Shaping a nanobody against a phage head-tail connector protein

The target was a phage gp6-like head-tail connector protein from Staphylococcaceae, possibly a single domain of it. The site was a largely helical surface, with neighbouring loops, where nonpolar side chains lay among charged ones.

The target sequence was: MSQLSTQVQEILKANGIEITNEQLSLFELEVNSLLDAVLYHTSNDFSIYKNEEGVIIYPYAVSKFIASVIEYYERPEVKKGLKARSMGTVSYTFKDNDGYIPDYLLGILEPFKLRKKAKFHVFK

The starting binder, a 118-residue nanobody, was: QVQLVESGGGLVRPGGSLRLSCAASGSISSFRVVGWYRQAPGKQRELVARILGGSTTEYADSVKGRFTISRDNAKNAVYLQMNSLKPEDTAVYYCNAIRGVLDEEQYWGQGTQVTVSS

Predicted complex (target, then binder):
């Protein structure tokens, strides 16, 4: 299990969410999916956090964001009704059908956003 | 409540291709994880491929580079493109849908036979 996944699991455990051995491989897949959402939303590859061995050590706030999104998806209202209705037909910039991430959670990522997207560049 | 029905299985020679389809009777888009498992006679059911959300995928090592999973929520369907088939791929293939990573609500299809033989 990666250091990112381990840290996310520790945060979840502190908040009363245990990851069972049977859930572990799906949990790893979810962490990887949410990391991709972080990279996309921030336009940041986090390469400045590489250690000498070329391994990226993600800031704690990234782990907190991922854990917070997983906690959000565990809310009964999100699981049972709102997610199914609102997300069944909507295409999202964070990979279609990956779920809806509330703005208050995306705020955690604000310090890491690289505003290098092509707002005013010539499109080809 | 959701019913999954697999199709596209059959007999194919080694090196051939098959495309499996999984049709859902309900809203497949409400399931965060969809995938394909297989079970050969006398063996345990094993993961072949799964997709979380729209694009995050996981494949068994034995099928990487040969199999491709996809989902089409507009058609309520999941697909498995199987190329370069080997006799070892012979199994019953099952479609699977899981509500969420920590939510154990899940559904299975009845399976479709894939046989790779000379």
């Amino acid at each position: 299990m990666s250091q990112l996944s381990t840290q996310v699991q520790e945060i979840l455990k502190a908040n009363g969410i245990e990851i069972t051995n049977e859930q572990l491989s799906l949990f790893e897949l979810e962490v990887n999916s949410l990391l991709d959402a972080v990279l996309y939303h921030t336009s940041n590859d986090f390469s400045i956090y590489k250690n000498e061995e070329g391994v990226i050590i993600y800031p704690y706030a990234v782990s907190k964001f991922i854990a917070s999104v997983i906690e959000y998806y565990e809310r009964p209202e999100v699981k049972k009704g709102l997610k199914a209705r609102s997300m069944g037909t909507v295409s999202y910039t964070f990979k279609d059908n990956d779920g809806y991430i509330p703005d208050y959670l995306l705020g955690i990522l604000e310090p890491f956003k690289l505003r290098k997207k092509a707002k005013f560049h010539v499109f080809k | 409540q959701v019913q999954l029905v697999e199709s596209g299985g059959g007999l194919v020679r080694p090196g051939g291709s098959l495309r499996l389809s999984c049709a859902a009777s309900g809203s497949i888009s409400s399931f965060r994880v969809v995938g394909w498992y297989r079970q050969a006679p006398g063996k345990q059911r094993e993961l072949v491929a799964r997709i979380l959300g729209g694009s995050t995928t996981e494949y068994a090592d034995s099928v990487k580079g040969r199999f491709t999973i996809s989902r089409d929520n507009a058609k309520n369907a999941v697909y498995l493109q199987m190329n370069s088939l080997k006799p070892e791929d012979t199994a019953v293939y099952y479609c699977n849908a899981i509500r969420g990573v920590l939510d154990e609500e899940q559904y299975w299809g009845q399976g479709t036979q894939v046989t790779v033989s000379s």

Numbering ran sequentially along each chain, without an antibody scheme. All structures and verdicts here came from predictions, with no affinity measured.

At the start, the nanobody's R32, in CDR1, formed a salt bridge with target E30. CDR2 lay against target S25, L26, L29, E30 and S33 and reached D98, while CDR3 touched target L26, E30, I19, I70, E74 and K79. Every mutation was in the nanobody, and each step was compared with the best design so far, the reference.

The first step was R32K/L52E/G53R/L102P. R32 had paired with target E30, L52 had rested on L29 and E30, G53 had grazed N97 and D98, and L102 had covered I19, I70 and E74. A large loss was predicted, and the variant could not be placed reliably. A carboxylate beside target E30 or a proline stiffening CDR3 could have been responsible, but the four changes were not separable.

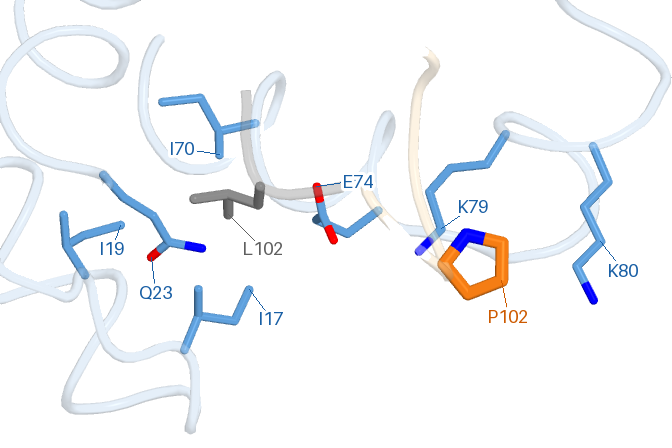
L102P laid onto the earlier pose near target I19, I70 and E74, with the old side chain gray, the new one orange and target residues blue. Dashes in these pictures mark polar contacts in a single prediction; some don't hold up in repeat predictions, and the text doesn't count them.

Next came G54R/R99Q. The backbone of G54 had hydrogen-bonded to target D98, while R99 had only brushed K79 and K83. The pair was predicted to improve binding and became the reference. R54 formed a salt bridge with target D98, and Q99 lay against K83 and S86, hydrogen-bonding to S86 and the L82 backbone. Either the new charge pair or the removal of a positive charge near two lysines might have helped.

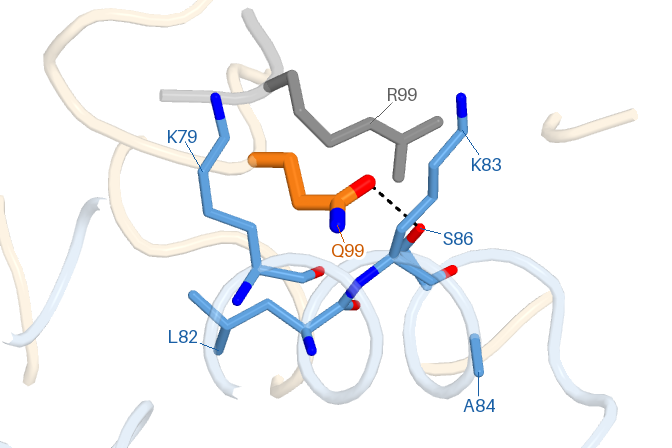
R99Q beside target K79, L82, K83 and S86.

Step three, S27R/S30T/R54Y/Q99E, changed both of those residues and two serines in CDR1. S27 had skimmed target R85 and S86, while S30 had packed against them and bonded to the S86 backbone. The combination was predicted to be strongly deleterious, leaving no dependable pose. Tyrosine could not have kept the salt bridge to target D98, though that was only one possible cause.

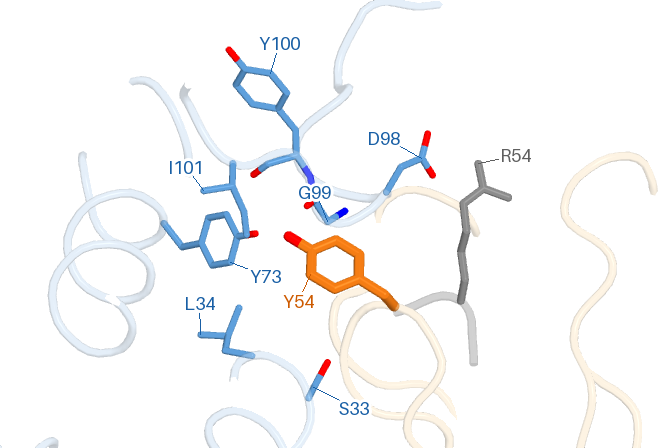
R54Y laid onto the earlier pose near target S33, Y73 and D98.

T56S/V101M altered two beta-branched residues. T56 had touched target L29 and hydrogen-bonded to S33, and V101 had sat on L26 and E30. These mutations were predicted to impair binding severely, and no trustworthy complex emerged. Serine lacks threonine's methyl group and methionine is longer and more flexible than valine, so either may have loosened the fit.

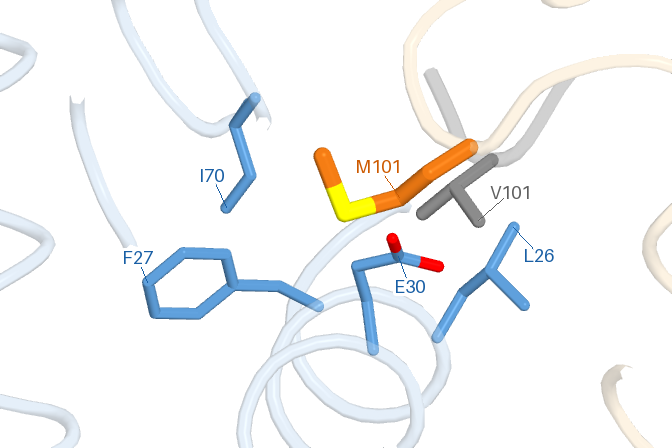
V101M near target L26, F27, E30 and I70.

In step five, S30N/R50M/R54H/D103K, S30 had been against target R85 and S86, and R50 had bonded to S25 while lying over L26 and L29. R54 and D103 had made salt bridges to target D98 and K79, respectively. The prediction was a steep loss, with the placement uncertain. Giving up two charge pairs and putting a lysine by target K79 offered a plausible explanation.

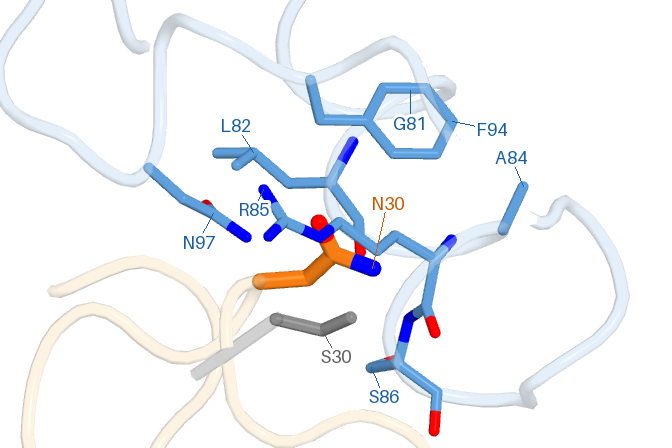
S30N laid onto the earlier pose near target R85 and S86.

L52V shortened a CDR2 side chain that had rested on target L29 and E30. It brought a predicted gain and was carried forward. Valine kept both contacts and added target S33, through packing and a backbone hydrogen bond, while framework N73 gained a bond to target D98. The smaller residue probably let the loop settle closer to the helix.

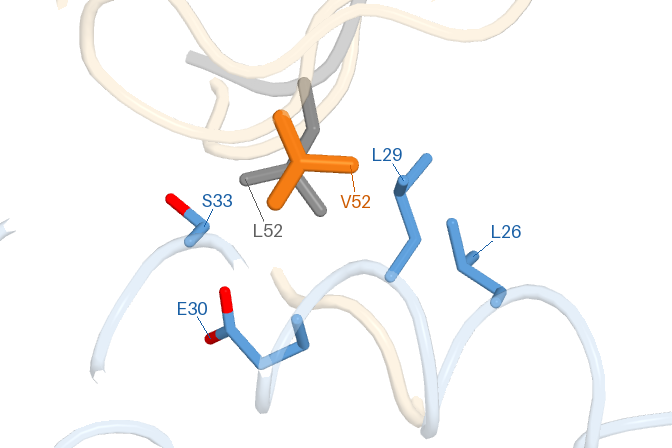
L52V against target L29, E30 and S33.

Step seven was R32Y/R50K/G53L/V101R. R32 had by then been touching target S33 and Y73 as well as E30. R50 had engaged target S25, L26 and L29, G53 had barely reached S33, and V101 had covered L26 and E30. Binding was predicted to suffer greatly, and no clear pose was found. Losing the R32 salt bridge and placing a charge on target L26 were both suspects.

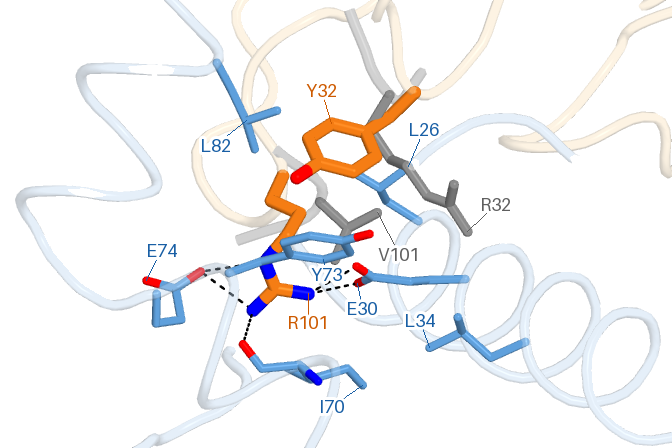
V101R and R32Y among target L26, E30, Y73 and E74.

V101I added one carbon to the CDR3 residue lying on target L26 and E30. This was predicted to be neutral, so the reference kept valine. Isoleucine also reached target F27, but the backbone bond from nanobody L102 to target Q23 disappeared. The spot seemed to have room for a slightly larger branched side chain, with gains and losses roughly cancelling.

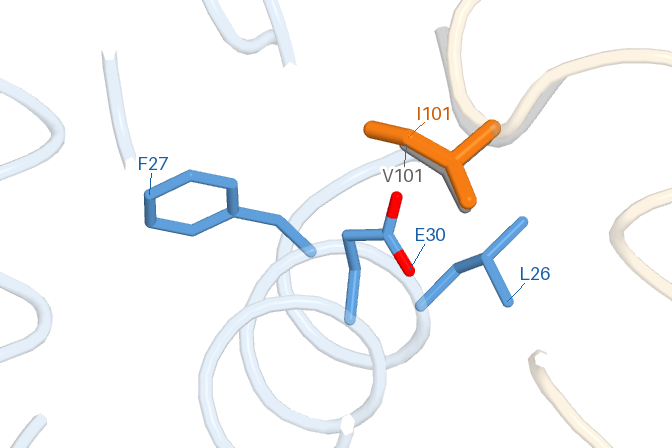
V101I against target L26, F27 and E30.

Then came T56N, where threonine had packed against target L29 and S33 and hydrogen-bonded to S33 and D36. The result was a large predicted loss. Asparagine still bonded to target D36 and touched N32 and S33, but gave up the L29 contact and the bond to S33. The position apparently needed threonine's combination of a methyl for the leucine and a hydroxyl for the serine.

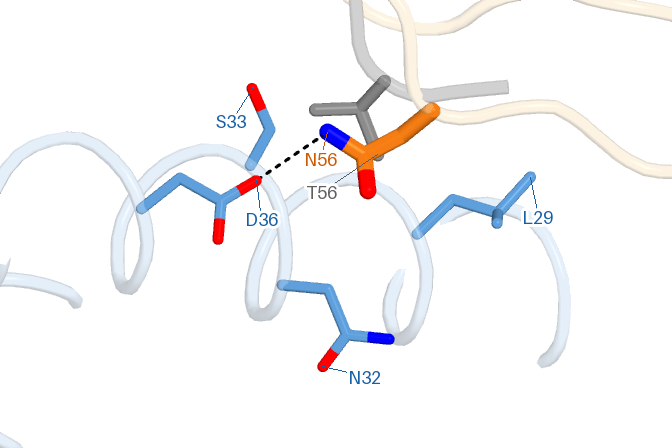
T56N near target L29, N32, S33 and D36.

Step ten, R32W/V52H/R54H/T56H, introduced four aromatic rings. R32 had held target E30, V52 and T56 had shared L29 and S33, and R54 had been leaning on D96 and D98. The set was predicted to be highly deleterious and gave no credible complex. Rings may have crowded places that suited small residues, and tryptophan could not replace arginine's charge.

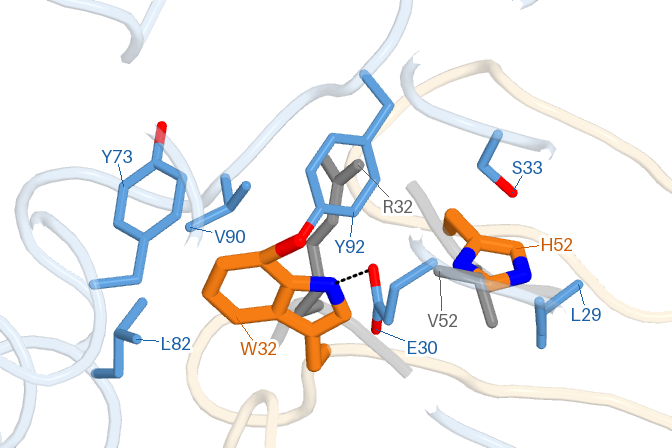
R32W and V52H near target L29, E30, S33 and Y73.

G53I gave a side chain to a CDR2 glycine that had hardly touched target S33. It was predicted to impair binding sharply. Isoleucine reached target D98, but the nanobody's R32 and T56 both lost their bonds to S33, and V52 came away from E30. Glycine probably allowed a loop shape that kept those neighbours seated.

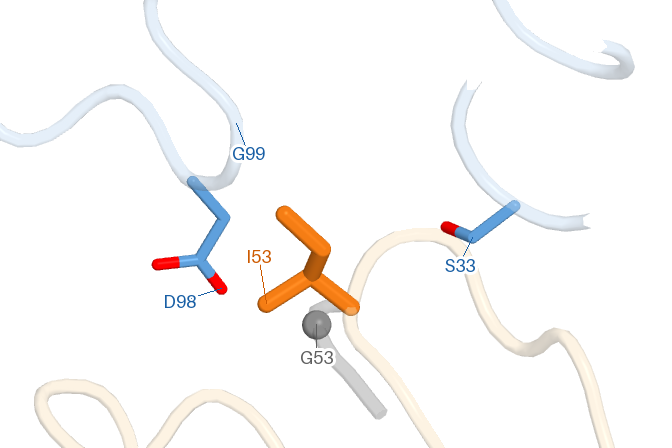
G53I near target S33, D98 and G99.

V52L/V101I restored leucine where valine had touched target L29, E30 and S33, and enlarged the residue on L26 and E30. A loss was predicted. L52 no longer met target S33, and the bonds from nanobody R32 to S33 and from N73 to target D98 vanished. Since V101I alone had been neutral, leucine was the likelier cause, in agreement with step six.

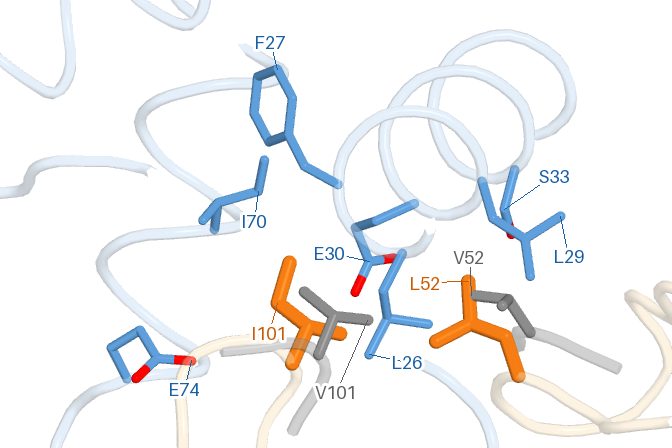
V52L and V101I along target L26, L29, E30 and S33.

Step thirteen was L102R, at a CDR3 leucine that had packed against target I19 and E74, with a backbone bond to Q23. The predicted loss was large. Yet arginine touched target I17 and I19, bonded to the E18 backbone and formed a salt bridge with E74. Those contacts did not explain the result, though taking a charge out of water and onto isoleucines may have cost more than it returned.

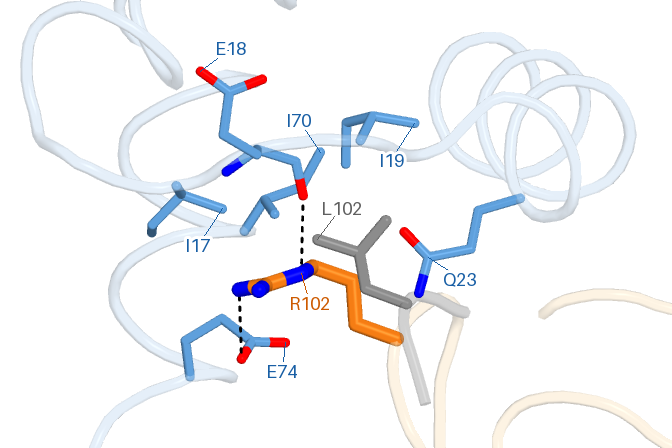
L102R among target I17, E18, I19 and E74.

In G53S/D103E, the glycine had grazed target S33, and D103 had paired with K79 while sitting close to the like-charged E74. Together they were predicted to be very deleterious. E103 held no lasting contact, V52 left target E30, and T56 lost its bond to S33. The CDR2 changes echoed G53I, suggesting that even serine disturbed the loop, although the missing salt bridge could also have mattered.

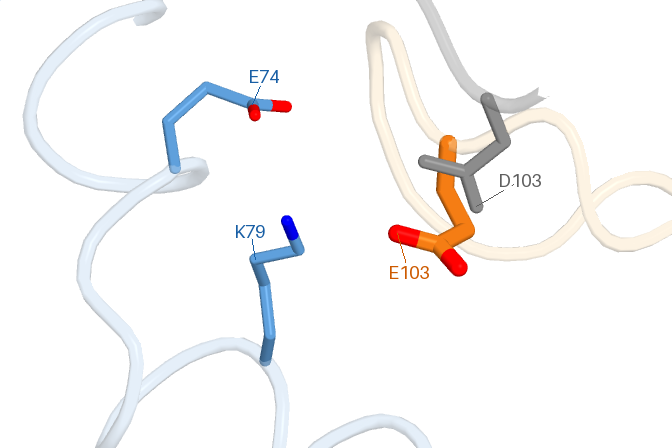
D103E near target E74 and K79.

Q99W/V101I replaced a glutamine that by then only skimmed target K79, along with the valine on L26 and E30. The pair was predicted to impair binding. Tryptophan spread across target L82, K83 and S86 and isoleucine reached F27, but nanobody L102 lost I19 and Q23, and N73 lost target D98. With V101I neutral alone, the bulky ring had probably drawn CDR3 out of position.

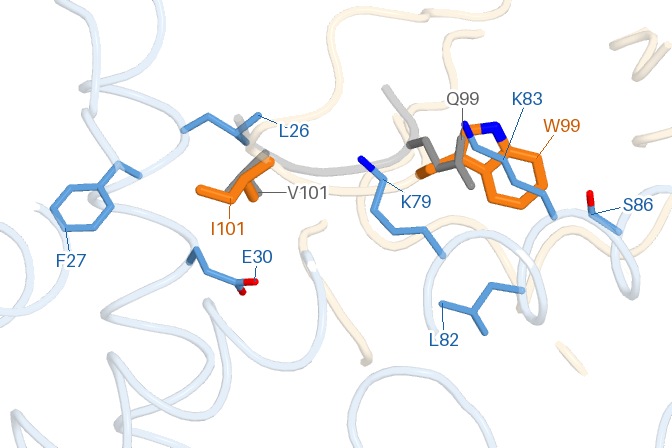
Q99W and V101I with target L26, F27, L82, K83 and S86.

Step sixteen, R32Y/D103Q, changed the residues that had formed salt bridges with target E30 and K79. A heavy loss was predicted, with no reliable pose. Both replacements were uncharged, which suggested that at least one of the charge pairs mattered, without showing which.

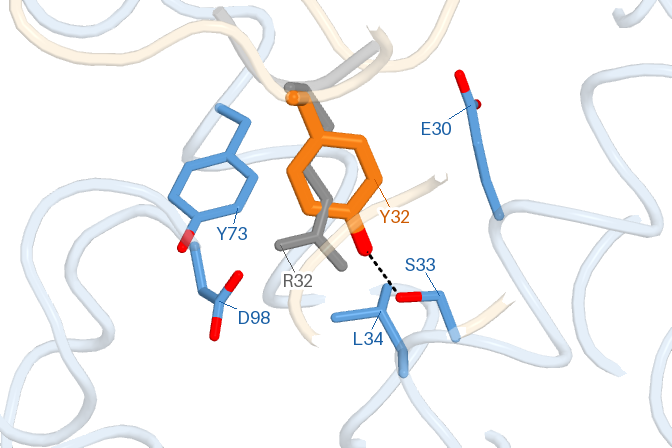
R32Y near target E30, S33 and Y73.

R32K/T56D exchanged the arginine on target E30, S33 and Y73 and the threonine on L29, S33 and D36. These mutations were predicted to impair binding drastically, and the complex was again ill-defined. Aspartate might have been repelled by target D36, while lysine, although positive, lacks arginine's broad hydrogen-bonding head.

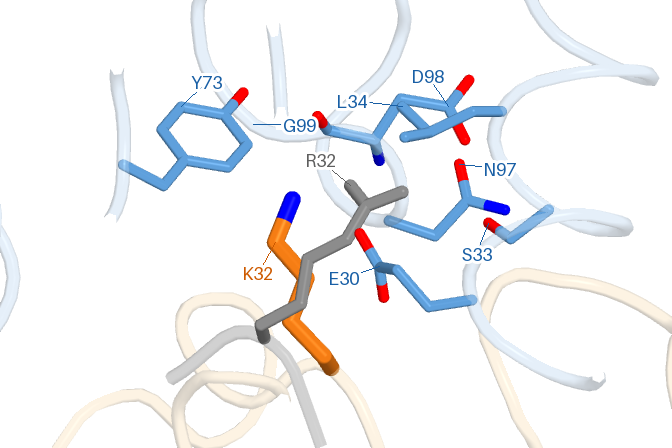
R32K near target E30, S33 and Y73.

Step eighteen was R54G/Q99R/G100S/V101I. R54 had rested on target D96 and D98, Q99 had brushed K79, G100 had made no stable contact, and V101 had sat on L26 and E30. The combination was predicted to be beneficial and became the reference. The pose shifted, with S100 and the backbones of I101 and L102 all hydrogen-bonding to target E74. R99 bonded to the target K79 backbone, I101 reached F27, G54 only grazed N97, and D103 no longer sat close to E74. Surrounding that carboxylate with hydrogen-bond donors probably helped, but G100S was never tested alone.

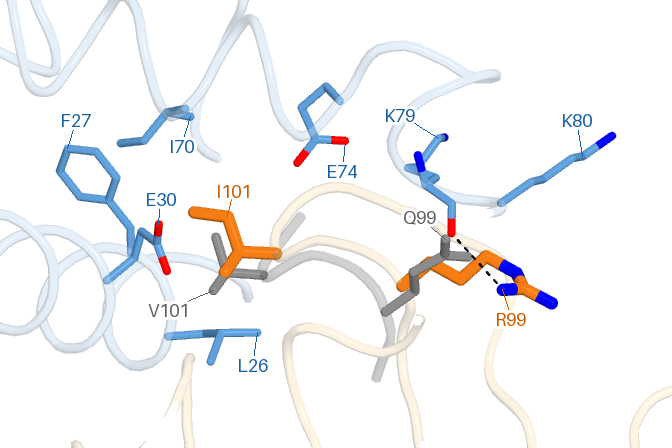
V101I and Q99R with target L26, F27, E74 and K79.

That design was the best overall, a large predicted gain over the start with a confidently modelled interface. Because positions 54 and 99 had reverted, it differed only by L52V/G100S/V101I.

Its sequence was: QVQLVESGGGLVRPGGSLRLSCAASGSISSFRVVGWYRQAPGKQRELVARIVGGSTTEYADSVKGRFTISRDNAKNAVYLQMNSLKPEDTAVYYCNAIRSILDEEQYWGQGTQVTVSS

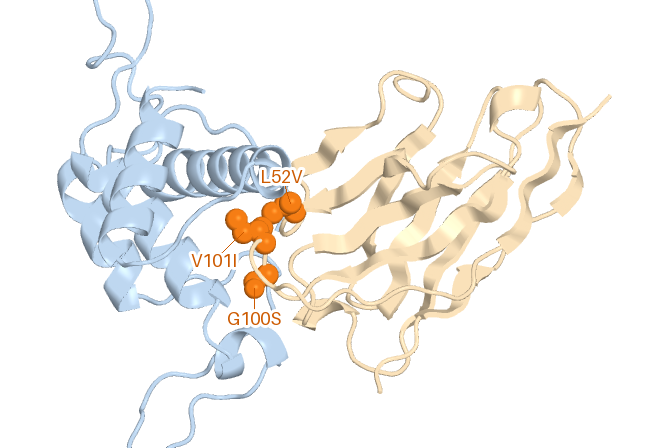
The whole final complex, with the target pale blue, the nanobody pale orange and side chains differing from the start as orange spheres.

In the end, the predictions favored compact side chains along the target helix carrying L26, L29, E30 and S33: valine at nanobody position 52, threonine at 56, valine or isoleucine at 101, and glycine at 53, apparently for loop shape. They favored leucine at 102 over target I19, and the best design offered serine at 100 and the CDR3 backbone to target E74. It also kept R32 paired with target E30, D103 with K79 and R50 on S25 and L26, although those three were only ever changed alongside other residues.

The predictions argued against a side chain at 53, asparagine at 56, arginine at 102, and probably tryptophan at 99. Added contacts, even a salt bridge, did not ensure a predicted gain, and the modelled interface tended to do best when CDR2 stayed close to target S33 and CDR3 stayed on I19 and E74.